# Mutating an antibody Fv against a TonB C-terminal domain

The target, from a betaproteobacterial TonB C-terminal domain-containing protein: MGSPGGSVITESSASGETVDGLRGYRLAIATQARRFKRYPAQAMASGWAGSAEIRIEIDSEGRPRATTVARSSGHESLDRAALTMIEAGALRARLPESLRGKAFAVVLPVVFNLDDE

The starting Fv, with heavy (HC) and light (LC) chains: VH: EVKLQESGGGLVQPGGSMKLSCVASGFDIEYSSMSWVRQSPEKGLEWVAEIRKSVLEYATHYAESVKGKFIISRDDSKSRLYLQMNSLRAEDTGIYYCVLHGLYKSPTPYWGQGTSVTVSS VL: DIQLTQSPAFMAASPGEKVTITCSVSSSVSSSFLHWYQQKSETSPKPWIYGASNLVSGVPVRFSGSGSGTSYSLTISSMEAEDAATYYCQQTDKYPLTFGGGTKLEIK

In silico complex, binder last:
């Protein structure tokens, strides 16, 4: 049985030009989000690291509507930072024409690694 | 626990102004978009205005019936949402609810108890 | 503006009876942005079903939601007295956000 949630277009459910649009948009979000990544100071001091997967839903008018943690990093502060950076990136990423007028979702990873700091 | 409490309603004459306030506790509203929804016996539930969260640049949207009359705003440092209502008319009468859109861990909205607004001479 | 038309506006049901309430949407919306509320006298609306089919935590499993595009429904498999309330659908896909006119459901 599939998810009982609402039906939005995803990379796994889309085909053709729409799949290419979703992949391009995910990259555009990641590119824009990079400068909004902030390692929480308490997490850094505590030695916390990990990765989160963030799902962002875009409504039919191109606006970020719902942003959720699809897979937790194991730390609330890291997950919150990931959500915020993905939303900021999504606000600034160019929406491909193939997605215009469609409600859809993309999933992005965010990695917090102390060695990169 | 998330809690929302509206205040500032009451009786006002047509043409008058009124400012509603909603105080939130149990979470940091910076991370949530917020709305006002009103209800009357004649029109049922009616979305009035929305203000997006900080990361979405506090963008605002209004129902056509209130554009130019109402101003939604927020003060995240005081954990408050506001609705400035101007040029009030009888059709603006109703119960006004503060609505907090779902948090990232809780997908459904939270509603306050409402504050009653009566526009009557 | 997207209009949501609920049917019926009023109905009564006996205990144990199956109840179906419909929400007709004037143009297609994503089911992820179609929601249902329950409201009892003198209280604020309560989220009941979100994204067309997902029950809010604490909602009895006798409730279900379905639909897509322009046609959505809320179903109670077996009516109980506590289910007497007014039910509203809402779309959040496009501004202005809009509600249905409500369906008042009474016991008996």
């Amino acid at each position: 049985m599939g998810s009982p949630g609402g039906s939005v277009i995803t990379e796994s459910s889309a085909s053709g030009e729409t799949v290419d649009g979703l992949r391009g948009y995910r990259l555009a979000i990641a590119t824009q989000a990079r400068r909004f990544k902030r390692y929480p100071a308490q997490a850094m001091a505590s030695g916390w690291a990990g990765s989160a997967e963030i799902r962002i839903e875009i409504d039919s008018e191109g606006r970020p509507r719902a942003t959720t943690v699809a897979r937790s990093s194991g730390h609330e502060s890291l997950d919150r930072a990931a959500l915020t950076m993905i939303e900021a990136g999504a606000l600034r990423a160019r929406l491909p024409e193939s997605l215009r007028g469609k409600a859809f979702a993309v999933v992005l990873p965010v990695v917090f690694n102390l060695d990169d700091e | 626990e998330v809690k929302l409490q509206e205040s500032g309603g009451g009786l006002v004459q047509p043409g008058g102004s009124m400012k509603l306030s909603c105080v939130a506790s149990g979470f940091d509203i910076e991370y949530s978009s917020m709305s006002w929804v009103r209800q009357s016996p004649e029109k049922g539930l009616e979305w009035v205005a929305e203000i997006r969260k900080s990361v979405l640049e506090y963008a605002t949207h209004y129902a056509e019936s209130v554009k130019g009359k109402f101003i939604i705003s927020r003060d995240d440092s005081k954990s408050r949402l506001y609705l400035q209502m101007n040029s009030l008319r009888a059709e603006d009468t109703g119960i006004y609810y503060c609505v907090l859109h779902g948090l990232y861990k809780s997908p459904t909205p939270y509603w306050g108890q409402g504050t009653s607004v009566t526009v009557s001479s | 503006d997207i209009q949501l038309t609920q049917s019926p506006a009023f109905m009564a049901a006996s205990p144990g009876e199956k109840v179906t309430i419909t929400c007709s949407v004037s143009s297609s919306v994503s089911s992820s942005f179609l929601h249902w509320y329950q409201q009892k006298s003198e209280t604020s609306p309560k989220p009941w079903i979100y994204g067309a089919s997902n029950l809010v935590s604490g909602v009895p499993v006798r409730f279900s939601g379905s639909g897509s595009g322009t046609s959505y429904s809320l179903t109670i498999s077996s009516m109980e007295a506590e289910d007497a309330a007014t039910y509203y659908c809402q779309q959040t896909d496009k501004y202005p956000l809009t509600f249905g006119g409500g369906t008042k459901l009474e016991i008996k």

Numbering runs sequentially along each chain, and residues marked HC or LC belong to the binder. At the start, the HC loops mainly face the target's helical surface from Glu76 to Arg92, while the LC loops meet its Ser7, Ala103 and the stretch from Asp59 to Arg65.

All structures here are predicted, and every effect comes from a computed assessment of the interface, not a measurement. Each mutant is made from and compared with the current lead, the best design so far.

## HC R52A/E57Y and LC S30I

Q: HC Arg52 hydrogen-bonds to the target's Pro64 backbone, HC Glu57 lies against its Leu91 and pairs with Arg92, and LC Ser30 grazes the surface. How do Ala, Tyr and Ile fare in their places?

A: The mutant scores far below the starting design, with no reliable binding pose. Removing both a hydrogen-bond donor and a salt-bridge partner is a plausible cause.

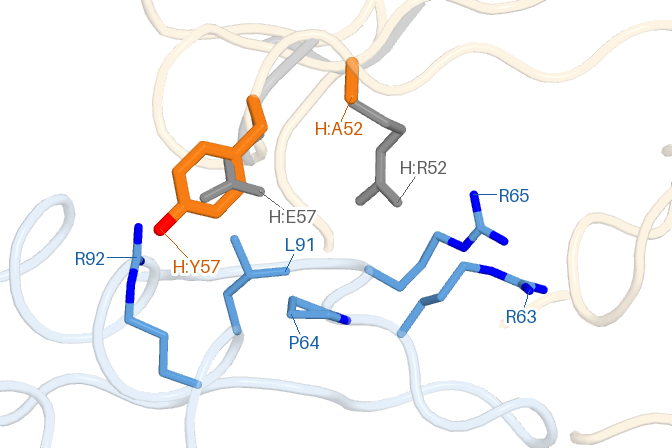
HC R52A/E57Y laid onto the earlier pose near target Pro64, Leu91 and Arg92, with old side chains gray, new ones orange and target residues blue. Dashes in these pictures mark polar contacts in a single prediction; the text counts only contacts that most of the models share.

## HC L56P and LC S31T/D93S

Q: HC Leu56 rests on target Pro64, while LC Ser31 and LC Asp93 hydrogen-bond to target Ser7 and Ser60, respectively. What follows from Pro, Thr and Ser here?

A: The calculation strongly disfavors them and cannot place the Fv with confidence. Proline may distort CDR-H2, and serine may not replace the carboxylate's bonds to target Ser60.

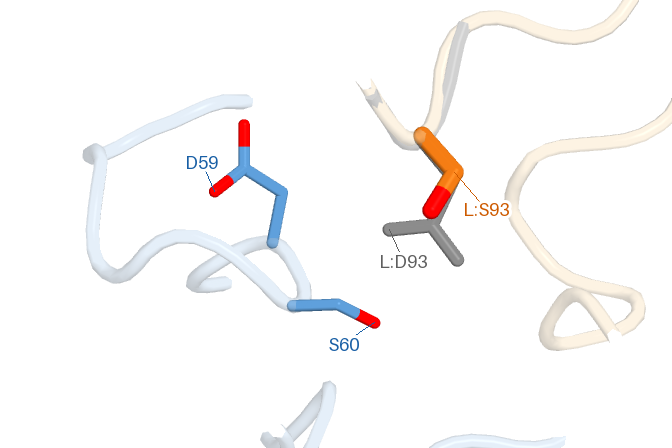
LC D93S laid onto the earlier pose beside target Asp59 and Ser60.

## LC S53R/N54P/Y95R

Q: In CDR-L2, LC Ser53 has no lasting contact and LC Asn54 brushes target residues 4 to 6. LC Tyr95 contacts target Glu61, Arg63 and Arg65. What do two arginines and a proline do?

A: The mutant is predicted to bind far worse, and its pose is uncertain. LC Arg95 would bring positive charge beside two target arginines, though the CDR-L2 mutations may also contribute.

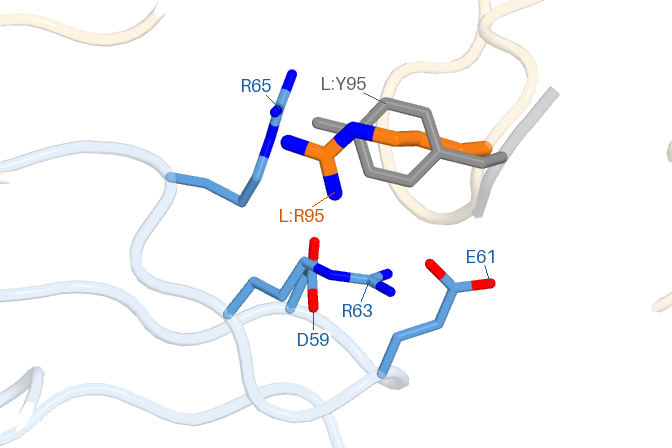
LC Y95R with target Glu61, Arg63 and Arg65.

## HC R52Y and LC D93N/K94Q

Q: HC Arg52 bonds to the target's Pro64 backbone, LC Asp93 bonds to its Ser60, and LC Lys94 leans on its Glu61. Can uncharged polar residues stand in?

A: The swap is computed to be very unfavorable, leaving no dependable pose. These contacts may rely on charge or precise geometry, but the three effects cannot be separated.

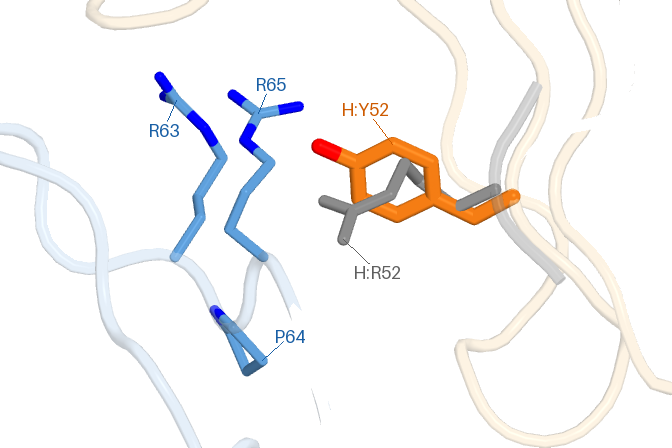
HC R52Y laid onto the earlier pose near target Arg63, Pro64 and Arg65.

## HC I29F/L103S and LC L97W

Q: HC Ile29 and HC Leu103 make no consistent target contact, and LC Leu97 just reaches target Arg65. What is the effect of Phe, Ser and Trp, respectively?

A: The calculation favors this mutant, which becomes the current lead. LC Trp97 lies against target Met1 and Arg65, while both HC positions stay out of contact. HC Asp28 gains a salt bridge to target Arg80, although HC Glu50 and LC Tyr95 lose their bonds to target Arg65, and HC Tyr104 its bond to Glu76. The broad indole may fill space better, or the HC mutations may reshape their loops.

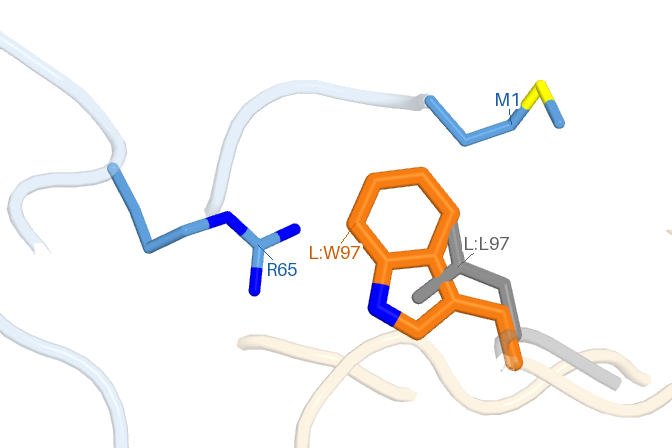
LC L97W with target Met1 and Arg65.

## HC G102L and LC S32V/Y95F

Q: HC Gly102 skims target Met1, LC Ser32 bonds to the target's Ser7 backbone, and LC Tyr95 meets its Glu61 and Arg63. How do more hydrophobic residues compare?

A: They score below the current lead. HC Leu102 contacts target Met1, LC Val32 meets Ser3, Gly6 and Val8, and LC Phe95 keeps the tyrosine's contacts. Added contact with the target's probably flexible N-terminus may be worth little, but the cause of the drop is unclear.

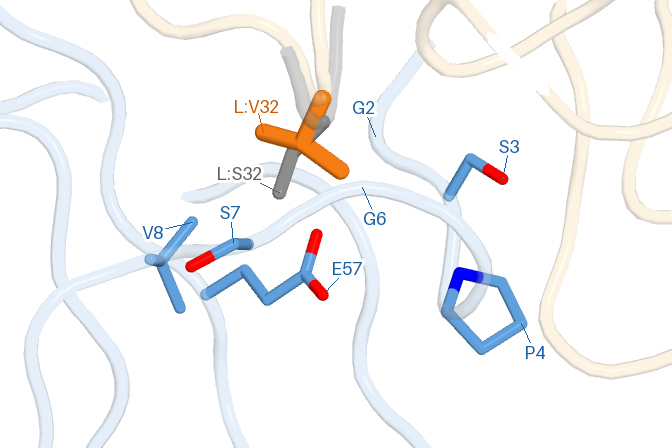
LC S32V among target Ser3, Gly6, Ser7 and Val8.

## HC L56Y/G102S and LC N54Y

Q: HC Leu56 now sits lightly against target Pro64, Glu87 and Leu91. HC Gly102 skims target Met1, and LC Asn54 has no regular partner. What happens with two tyrosines and a serine?

A: Predicted binding is worse. HC Tyr56 presses more fully on the same residues, HC Ser102 makes no stable contact, and LC Tyr54 grazes target Ser3. HC Tyr104 also gains a hydrogen bond to target Arg80, so the contacts do not explain the decline.

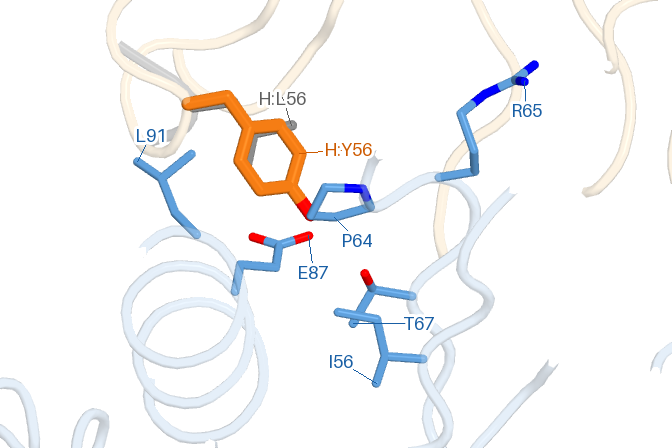
HC L56Y with target Pro64, Glu87 and Leu91.

## HC D28N/Y31F/E57M

Q: HC Asp28 pairs with target Arg80, HC Tyr31 rests on that same arginine, and HC Glu57 meets target Leu91 and Arg92. How do similarly sized replacements perform?

A: The mutant falls far below the current lead, and no convincing pose emerges. Neutralizing both acids removes the salt bridges to target Arg80 and Arg92, a likely cost even with shape roughly preserved.

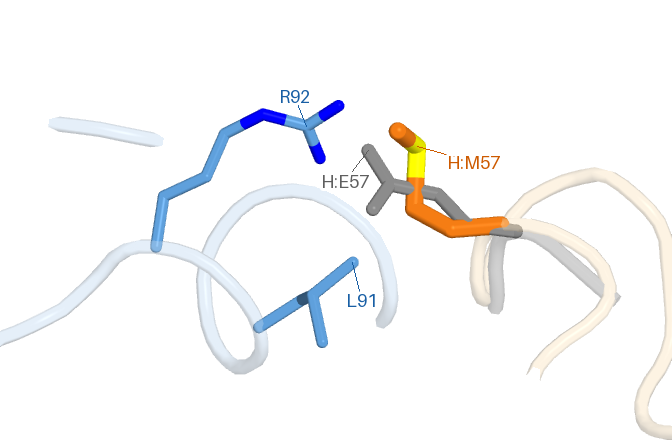
HC E57M with target Leu91 and Arg92.

## HC L56G and LC S31T/W97P

Q: HC Leu56 lightly contacts target Pro64, Glu87 and Leu91, LC Ser31 brushes its Gly6 and Ser7, and LC Trp97 covers its Met1 and Arg65. What do Gly, Thr and Pro bring?

A: They are heavily disfavored by the calculation, which leaves the binding mode unresolved. Glycine and proline give up side-chain surface and change backbone flexibility, possibly unsettling CDR-H2 and CDR-L3.

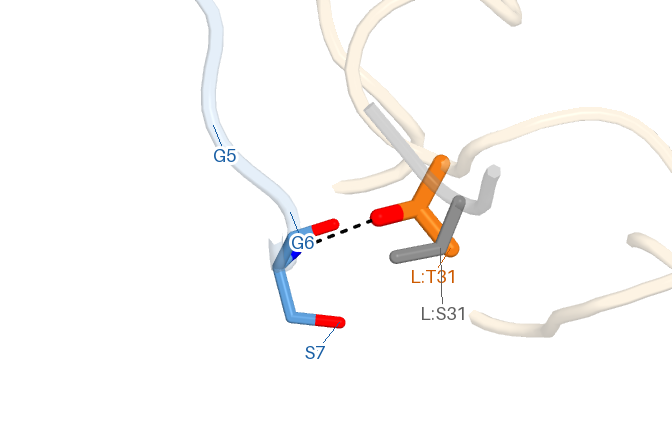
LC S31T near target Gly5, Gly6 and Ser7.

## HC H101S/T108Q and LC S32L

Q: HC His101 lies against target Met1, HC Thr108 has no persistent contact, and LC Ser32 bonds to the target's Ser7 backbone. How does the Fv respond to Ser, Gln and Leu?

A: It is predicted to bind far better and becomes the current lead. The pose shifts, with LC Leu32 settling against target Val8 and Glu57 and neither new HC residue in steady contact. LC Phe33 gains target Ile58, and HC Arg52 and HC Lys105 move away from the like charges of target Arg65 and Arg80. Leucine's nonpolar reach and reduced repulsion may both help, though no mutation is tested alone.

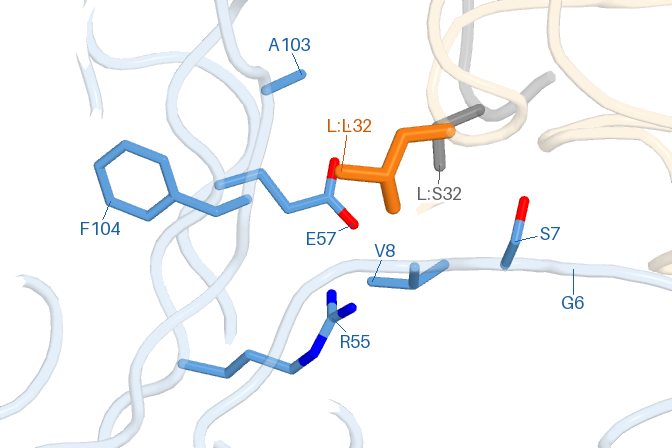
LC S32L with target Ser7, Val8, Glu57 and Phe104.

## HC R52F/V55I and LC T92Y

Q: HC Arg52 bonds to the target's Pro64 backbone, HC Val55 nestles against its Thr84, Glu87 and Ala88, and LC Thr92 hydrogen-bonds to its Arg65. What comes of Phe, Ile and Tyr?

A: The result is computed to be very unfavorable, with no trustworthy pose. Phenylalanine cannot donate the arginine's hydrogen bond, and the other two may crowd close-fitting sites.

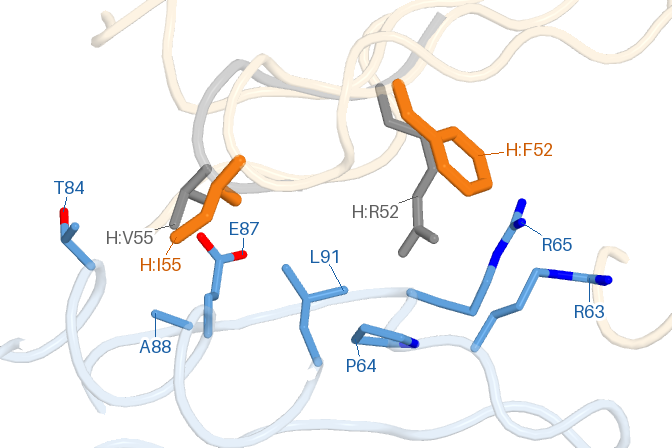
HC R52F/V55I with target Pro64, Thr84, Glu87 and Ala88.

## HC Y31V and LC L32Y/Y95F

Q: HC Tyr31 rests on target Arg80, LC Leu32 on its Val8 and Glu57, and LC Tyr95 meets its Glu61 and Arg63. Where do Val, Tyr and Phe leave the design?

A: It scores far below the current lead. HC Val31 hardly reaches target Arg80, and LC Phe33 loses target Ile58. Yet LC Tyr32 hydrogen-bonds to target Glu57, CDR-L2 gains bonds to the target's N-terminal backbone, and LC Phe95 retains its contacts. Losing the ring against target Arg80 may outweigh those gains.

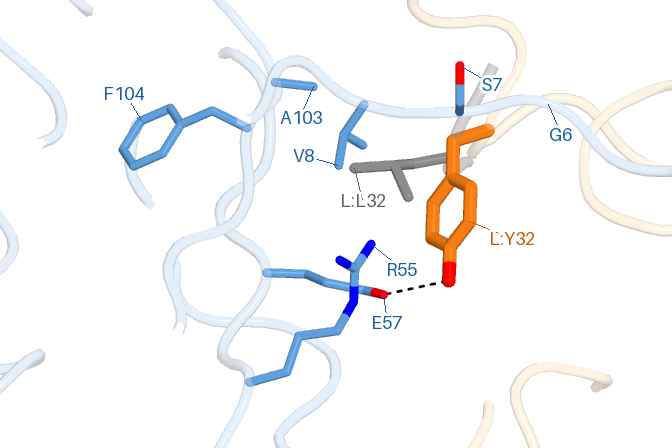
LC L32Y with target Gly6, Ser7, Val8 and Glu57.

## HC D28T/R52K and LC L32F

Q: HC Asp28 now lies near the like charge of target Glu76, HC Arg52 bonds to the target's Pro64 backbone, and LC Leu32 contacts its Val8 and Glu57. How do Thr, Lys and Phe compare?

A: Binding is predicted to be far worse, and the Fv finds no well-defined position. Lysine keeps the charge but lacks arginine's flat guanidinium group, which may be needed here; the other mutations could share the blame.

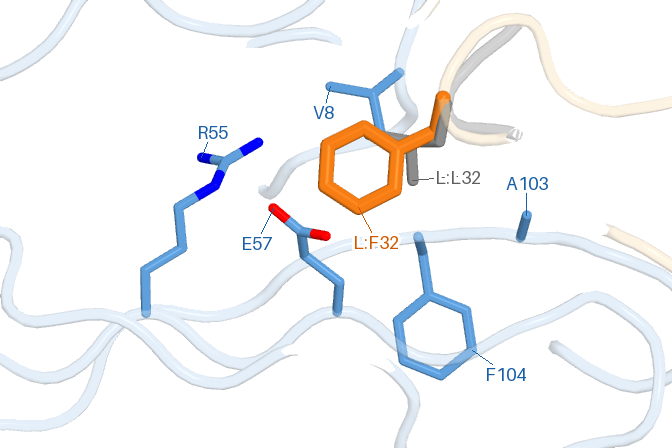
LC L32F with target Val8, Glu57 and Phe104.

## HC G102S/S103T/S106D

Q: In CDR-H3, HC Ser103 grazes target Thr68, while HC Gly102 and HC Ser106 have no sustained contact. What does changing all three do?

A: The mutant is favored by the calculation and becomes the current lead. HC Ser102 brushes target Ala66, HC Thr103 brushes Thr67 and Thr68, and HC Asp106 stays clear. HC Tyr104 gains target Thr67 and Thr84, and HC Tyr31 also reaches Thr84, suggesting that the loop seats the tyrosines better. G102S also appears in an earlier disfavored mutant, so it cannot simply take the credit.

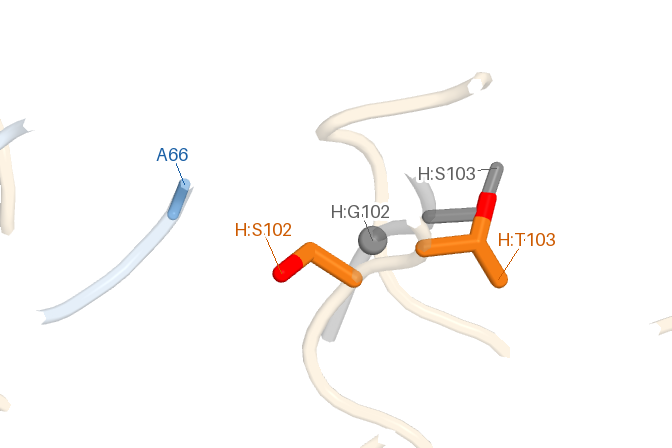
HC G102S/S103T near target Ala66.

## LC S31H/L32F/Y95I

Q: LC Ser31 skims target Ser7 and Val8, and LC Leu32 contacts its Val8, Glu57 and now Phe104. LC Tyr95 meets target Glu61 and Arg63. What changes with His, Phe and Ile?

A: The mutant scores about level with the current lead, which is retained. LC His31 rests on target Val8, LC Phe32 adds Ala105, and LC Trp97 gains contact with Arg65. LC Ile95 preserves the backbone bond to target Glu61 and the contact with Arg63. These positions seem tolerant, though opposing effects could cancel.

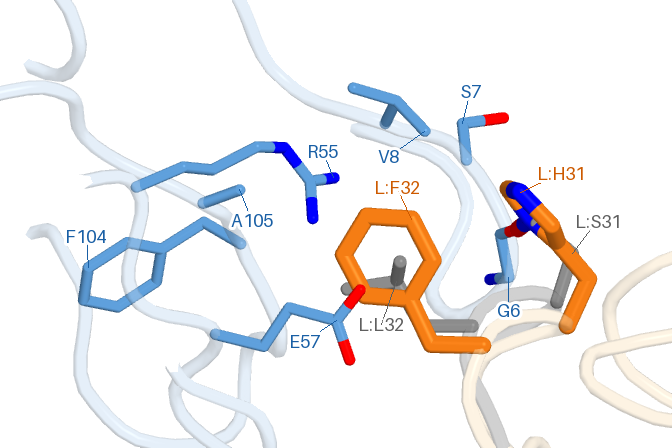
LC S31H/L32F with target Val8, Glu57, Phe104 and Ala105.

## What the target wants from a binder

The best design carries HC I29F/H101S/G102S/L103T/S106D/T108Q and LC S32L/L97W. It has a confidently modelled interface and is predicted to bind far better than the start.

Its sequence: VH: EVKLQESGGGLVQPGGSMKLSCVASGFDFEYSSMSWVRQSPEKGLEWVAEIRKSVLEYATHYAESVKGKFIISRDDSKSRLYLQMNSLRAEDTGIYYCVLSSTYKDPQPYWGQGTSVTVSS VL: DIQLTQSPAFMAASPGEKVTITCSVSSSVSSLFLHWYQQKSETSPKPWIYGASNLVSGVPVRFSGSGSGTSYSLTISSMEAEDAATYYCQQTDKYPWTFGGGTKLEIK

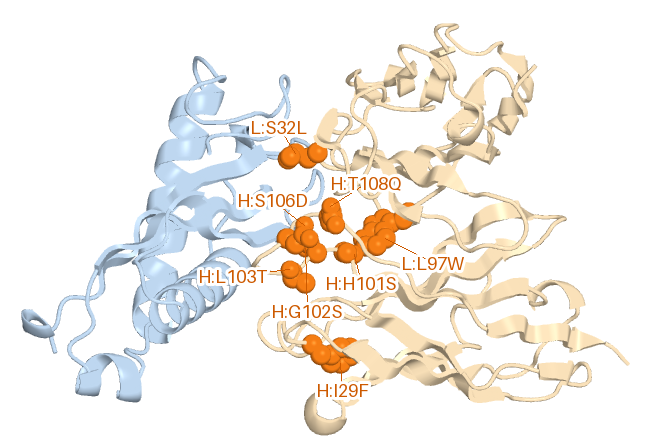
The final complex, with the target pale blue, the binder pale orange and side chains that differ from the start as orange spheres.

Every mutant combines several mutations, so single-position preferences remain inferences. On the target's helical face, the predictions favor complementary charges: HC Asp28 for Arg80, HC Lys53 for Glu87, HC Glu57 for Arg92 and HC Lys105 for Glu76. They also favor the rings of HC Tyr31 and HC Tyr104 around target Arg80 and Thr84, with aliphatic HC Val55 and HC Leu56 alongside and small polar residues at HC 101 to 103.

Along the target's Asp59 to Arg65 stretch, the favored partners are the hydrogen-bonding HC Arg52, LC Thr92 and LC Asp93, with bulky LC Phe33 and LC Trp97 nearby. LC 95 bonds through its backbone and appears to accept Tyr or Ile. At LC 32, Leu or perhaps Phe suits the patch formed by target Val8, Glu57 and Phe104.

The predictions argue against replacing HC Arg52, even with lysine, neutralizing HC Glu57 or LC Asp93, shrinking HC Tyr31, putting Gly or Pro at HC 56, or placing arginine at LC 95. Extra contact with the target's N-terminal tail is no dependable route to better predicted binding.